# Fitting a nanobody to the GGDEF domain of PA2567

How does a binder grip a surface where charged and greasy groups sit side by side? This site on the GGDEF domain of PA2567, a cyclic di-GMP phosphodiesterase from Pseudomonas aeruginosa, mixes arginines and glutamates with leucines and a tryptophan. Covering the nonpolar parts risks taking water away from the charges next door.

Target sequence: GALTVIAADLLPLALLNTIIRTLGYPFSNDLMLEARDRIRAELPDFTLYKISPTRFGLLLPRQQQEETESVCLRLLRAFESPVVCRGIPIKANVGLGVLPLADDTLDGDQDWLRLVVSAADDARDRGVGWARYNPP

Starting nanobody: EVQLVESGGGVVQPGGSLRLSCAASGFTFSSYFGYWYRQAAGIERELIASIETDGDTRYVDSVKGRFTISRDNSENTMYLQMNSLRAEDTGLYYCATYVRRDDYMVRVWGQGTLVTVSS

All structures and outcomes here are computed from models of the interface, and none is measured. Residues are numbered sequentially along each chain, without an antibody numbering scheme. Each mutant makes a substitution in the incumbent, the best nanobody so far.

## 1. Val106Ile

Binder Val106, in CDR3, rests against target Val128. What does one more carbon do?

Prediction: Val106Ile is neutral, and the starting design stays. Isoleucine meets the same valine, apparently to much the same effect.

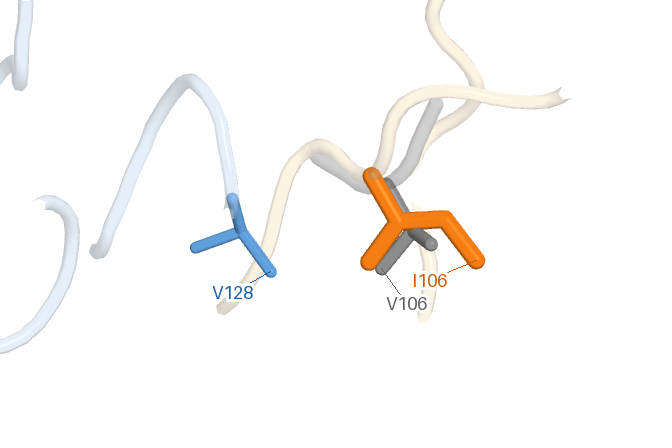
Val106Ile beside target Val128, with the old side chain gray, the new one orange and the target's residues blue. Dashes in these pictures mark polar contacts in a single prediction; only those that persist from model to model count as bonds in the text.

## 2. Arg100Lys

In CDR3, binder Arg100 forms a salt bridge with target Glu69 and lies near target Arg132. How does lysine compare?

Prediction: Arg100Lys comes out behind and is dropped. Both the salt bridge and the nearby like charge persist, so the contacts do not explain the loss. Arginine's reach or broader charged tip may matter.

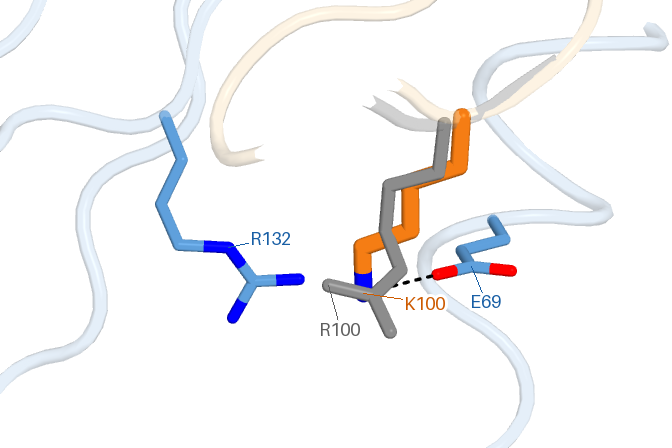
Arg100Lys with target Glu69 and Arg132.

## 3. Val106Tyr

What if binder Val106, lying against target Val128, becomes aromatic?

Prediction: Val106Tyr is slightly beneficial and becomes the incumbent. Its partner is still target Val128, though the ring may cover that loop residue a little better than a small branched side chain does.

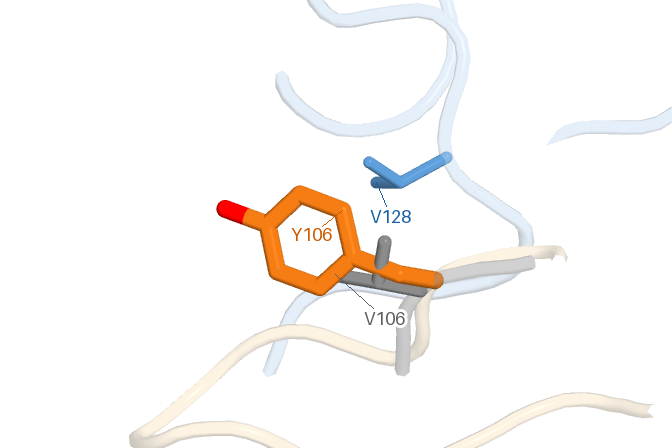
Val106Tyr beside target Val128.

## 4. Asp103Asn

Binder Asp103, in CDR3, lies against target Arg132 and Asn134. It makes a backbone hydrogen bond and a salt bridge with the arginine, and hydrogen bonds to the asparagine. What happens without its charge?

Prediction: Asp103Asn is tolerated, without displacing the incumbent. Asparagine keeps the packing and backbone bond, trades the salt bridge for a hydrogen bond, and loses the bond to target Asn134. The charge itself seems dispensable.

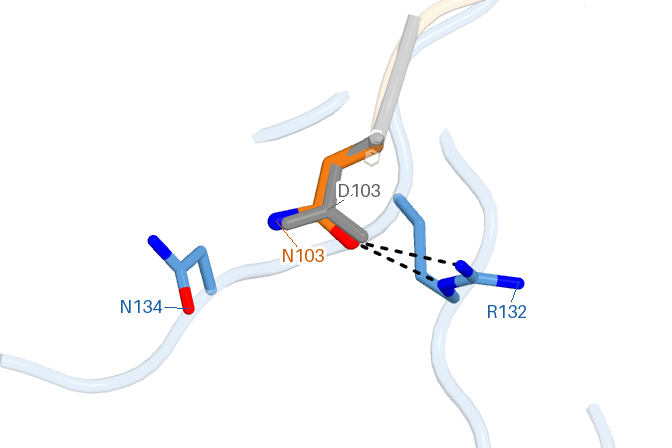
Asp103Asn with target Arg132 and Asn134.

## 5. Met105Phe

Binder Met105, in CDR3, touches target Trp130, and its backbone hydrogen bonds to the target strand at Gly129 and Trp130. How does a ring fare here?

Prediction: Met105Phe destabilizes the modelled complex, so methionine stays. The backbone bonds survive and the ring reaches target Glu69 and Leu73, but binder Tyr98 loses touch with that leucine and binder Asp103 loses its salt bridge. A rigid ring may fit this space awkwardly.

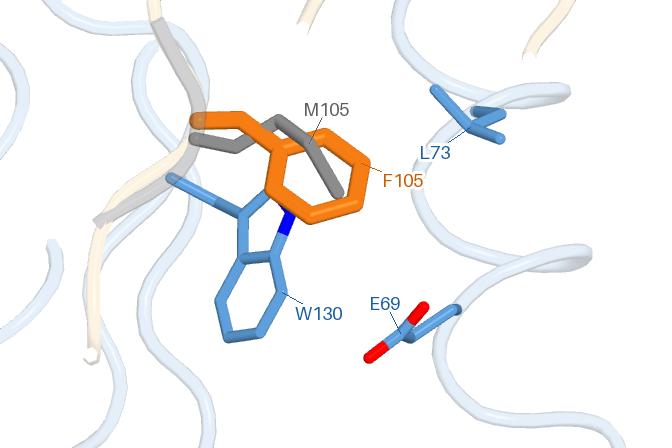
Met105Phe among target Glu69, Leu73 and Trp130.

## 6. Asp103Gly

Binder Asp103 engages target Arg132 and Asn134, using both backbone and side chain. What follows from removing the side chain?

Prediction: Asp103Gly is deleterious and is not kept. At this position only the backbone bond to target Arg132 remains. Since asparagine is tolerated, the cost probably lies in lost packing and polar contact, perhaps along with a floppier loop.

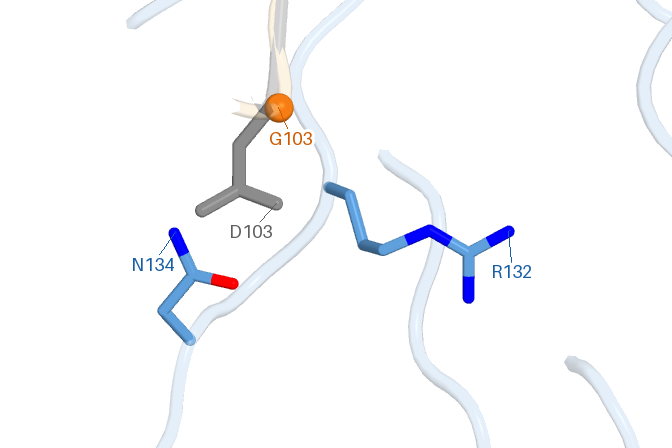
Asp103Gly with target Arg132 and Asn134.

## 7. Arg58Lys

In CDR2, binder Arg58 forms a salt bridge with target Glu42 while pressing against the like-charged target Arg77. What does lysine change?

Prediction: Arg58Lys comes out slightly ahead and is carried forward. Lysine keeps the same partners, while binder Ser50 loses a hydrogen bond to target Arg77. These contacts offer no clear reason for the small gain.

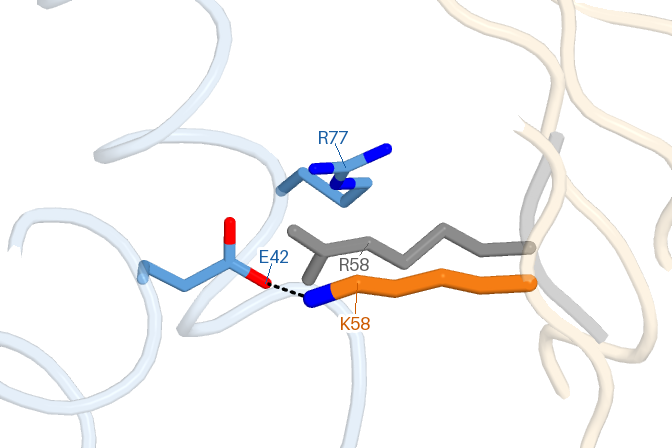
Arg58Lys with target Glu42 and Arg77.

## 8. Lys58Tyr

Binder Lys58 now pairs with target Glu42 and leans on target Arg77. How does an uncharged ring compare?

Prediction: Lys58Tyr finishes about level, and lysine stays. Tyrosine gives up the salt bridge and only grazes target Arg77. Losing an attraction and a repulsion together may roughly cancel out.

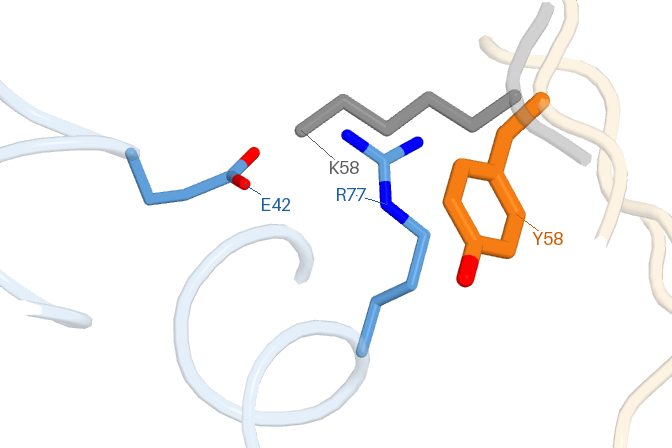
Lys58Tyr with target Glu42 and Arg77.

## 9. Phe33Trp

Binder Phe33, in CDR1, sits on a target helix at Leu73, Arg74 and Arg77. What does a larger ring system do there?

Prediction: Phe33Trp is expected to strengthen binding and becomes the incumbent. Tryptophan touches the same residues, probably covering more of the leucine and the arginine stems. Contacts around target Arg77 also shift: binder Leu47 and Ser50 engage it, while binder Tyr35 and Glu52 stop packing against it.

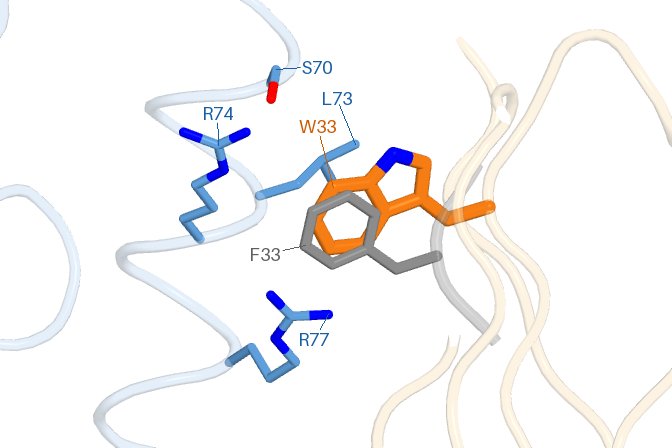
Phe33Trp with target Ser70, Leu73, Arg74 and Arg77.

## 10. Ser50Glu

Binder Ser50, in CDR2, hydrogen bonds to target Arg77. What happens with a negative charge in its place?

Prediction: Ser50Glu is damaging, and serine stays. Glutamate forms a salt bridge with target Arg77, but that arginine loses its bridge to binder Glu52 and its contact with binder Trp33. The new pairing seems to compete with existing ones.

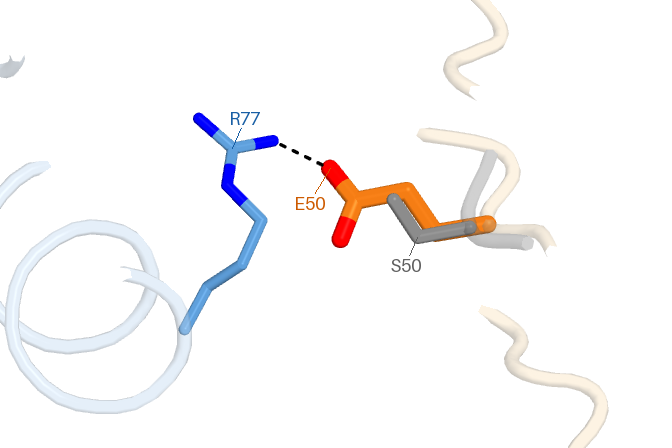
Ser50Glu beside target Arg77.

## 11. Trp33Met

Binder Trp33 spans target Leu73, Arg74 and Arg77. How does a flexible nonpolar chain compare?

Prediction: Trp33Met falls far behind and is discarded. Methionine reaches target Leu73 and Arg77 but misses Arg74, and binder Leu47 and Ser50 let go of target Arg77. A narrow chain probably cannot replace the broad face of a ring.

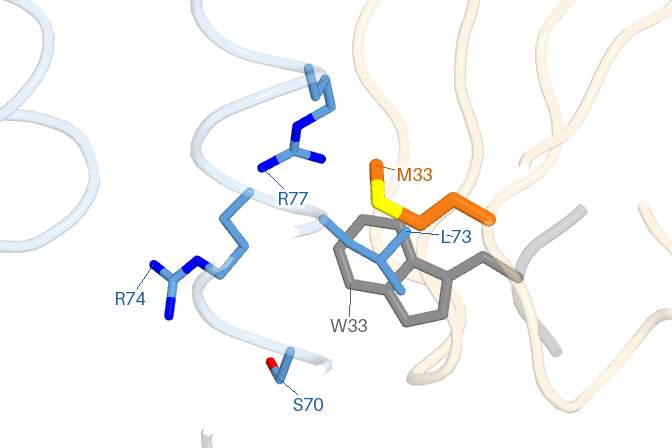
Trp33Met with target Ser70, Leu73, Arg74 and Arg77.

## 12. Met105Gln

In the incumbent, binder Met105 lies against target Glu69 and Trp130. What about a polar side chain of similar length?

Prediction: Met105Gln is neutral, leaving methionine in place. Glutamine preserves the packing and backbone bonds and adds hydrogen bonds to both target residues. These may only repay the cost of taking its amide out of water.

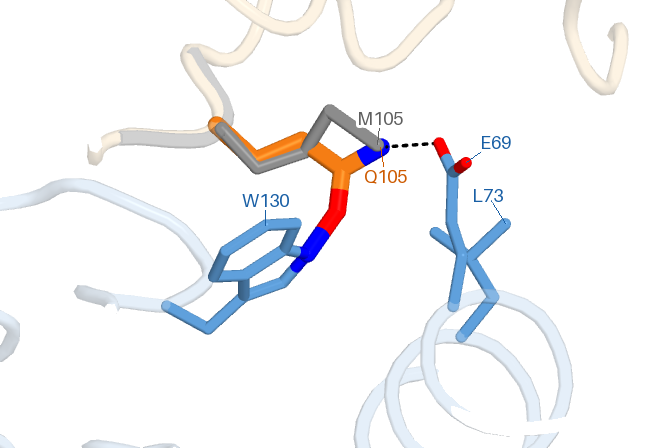
Met105Gln among target Glu69, Leu73 and Trp130.

## 13. Lys58Gly

Binder Lys58 still rests on target Arg77, although its bridge to target Glu42 is absent from the current model. What does deleting this positive side chain do?

Prediction: Lys58Gly weakens computed binding and is dropped. Glycine makes no lasting contact with the target, and binder Leu47 also parts from target Arg77. Given that tyrosine is tolerated, having a side chain to support this region may matter more than its charge.

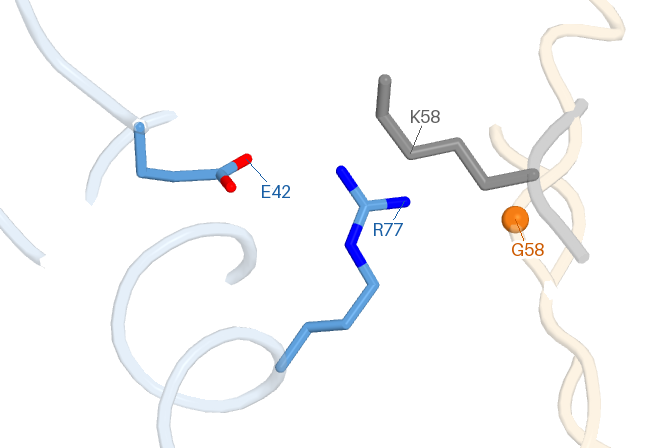
Lys58Gly with target Glu42 and Arg77.

## 14. Trp33Leu

What if binder Trp33, covering target Leu73, Arg74 and Arg77, becomes a compact branched residue?

Prediction: Trp33Leu is strongly deleterious, so tryptophan remains. Leucine touches only target Leu73. Together with the methionine mutant, this suggests that the helix calls for a large flat surface, beyond simple hydrophobicity.

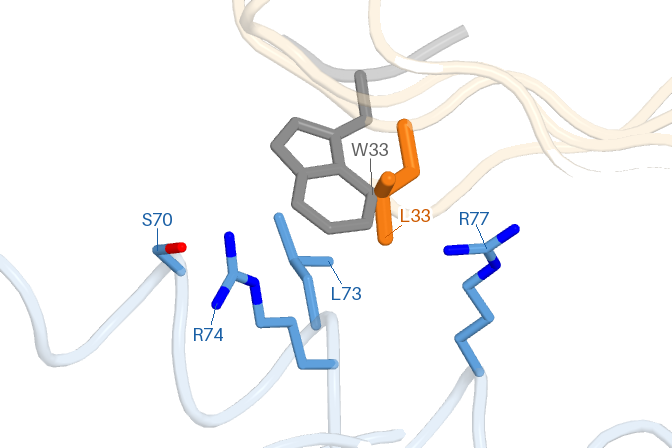
Trp33Leu with target Ser70, Leu73, Arg74 and Arg77.

## 15. Met105Tyr

Binder Met105 contacts target Glu69 and Trp130 while pairing with the strand backbone. How does a ring bearing a hydroxyl fare?

Prediction: Met105Tyr comes out behind, and the incumbent holds. Tyrosine keeps those contacts, hydrogen bonds to target Glu69 and reaches target Leu73. As with phenylalanine, extra contacts bring no benefit, which points tentatively to a poor fit for rings.

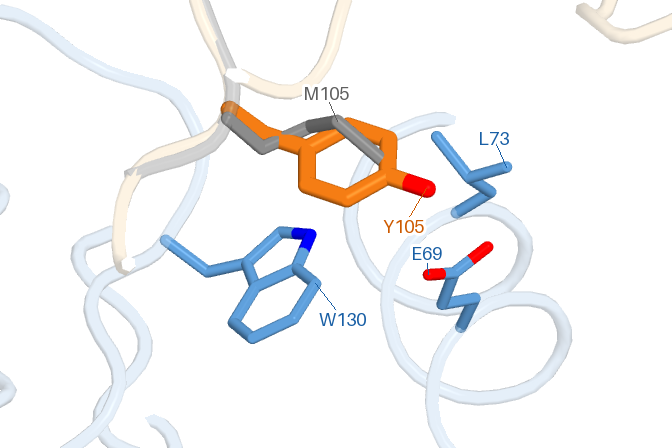
Met105Tyr among target Glu69, Leu73 and Trp130.

## 16. Tyr98Met

Binder Tyr98, in CDR3, lies across target Leu73, Leu76 and Gly129. What happens when methionine takes its place?

Prediction: Tyr98Met is tolerated but not adopted. Methionine retains only target Leu73, and binder Arg100 loses its bridge to target Glu69. Why these losses cost so little is unclear from the contacts.

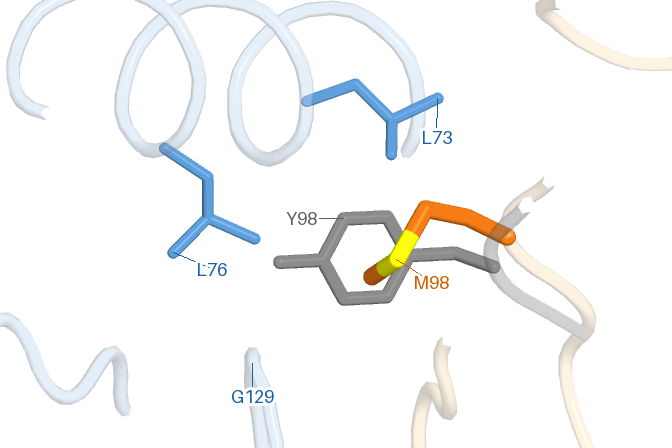
Tyr98Met with target Leu73, Leu76 and Gly129.

## 17. Tyr98His

How does a smaller, more polar ring compare with binder Tyr98 on target Leu73, Leu76 and Gly129?

Prediction: Tyr98His makes little difference, and tyrosine stays. Histidine touches both leucines but not the glycine. Every residue tried here reaches target Leu73, which may be enough.

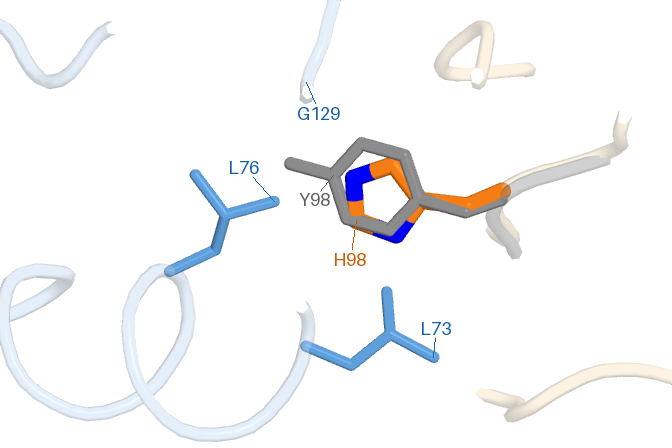
Tyr98His with target Leu73, Leu76 and Gly129.

## The resulting nanobody

The best design is Phe33Trp/Arg58Lys/Val106Tyr. It comes out far ahead of the start in the prediction, with a confidently modelled interface. Phe33Trp gives the clearest step, and the other two substitutions each add a little.

Final sequence: EVQLVESGGGVVQPGGSLRLSCAASGFTFSSYWGYWYRQAAGIERELIASIETDGDTKYVDSVKGRFTISRDNSENTMYLQMNSLRAEDTGLYYCATYVRRDDYMYRVWGQGTLVTVSS

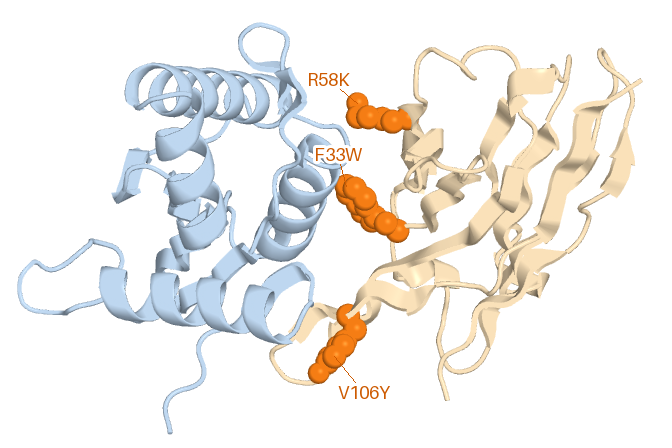
The final complex, with the target pale blue, the binder pale orange and the side chains of Phe33Trp/Arg58Lys/Val106Tyr as orange spheres.

## What this target wants

Above all, the predictions favor a broad aromatic side chain at binder position 33, with tryptophan the best tried, lying over target Leu73, Arg74 and Arg77. Around target Arg77 they favor a small Ser50, a salt bridge from Glu52 and a substantial side chain at binder position 58, where lysine and tyrosine fare alike.

In CDR3, binder positions 103 and 105 pair with the backbone of the target strand. The models favor aspartate or asparagine at 103 and a flexible methionine or glutamine at 105. They also prefer arginine to lysine at 100 and, slightly, tyrosine at 106, while 98 is permissive. Binder Tyr104 hydrogen bonds to target Asp122 and Arg126, and binder Tyr37, Leu47 and Arg107 gather around target Glu80, but no mutant tests their importance.

The predictions argue against aliphatic replacements at binder position 33, aromatic rings at 105, glycine at 58 or 103, and a glutamate at 50 that appears to compete for an arginine the binder already holds.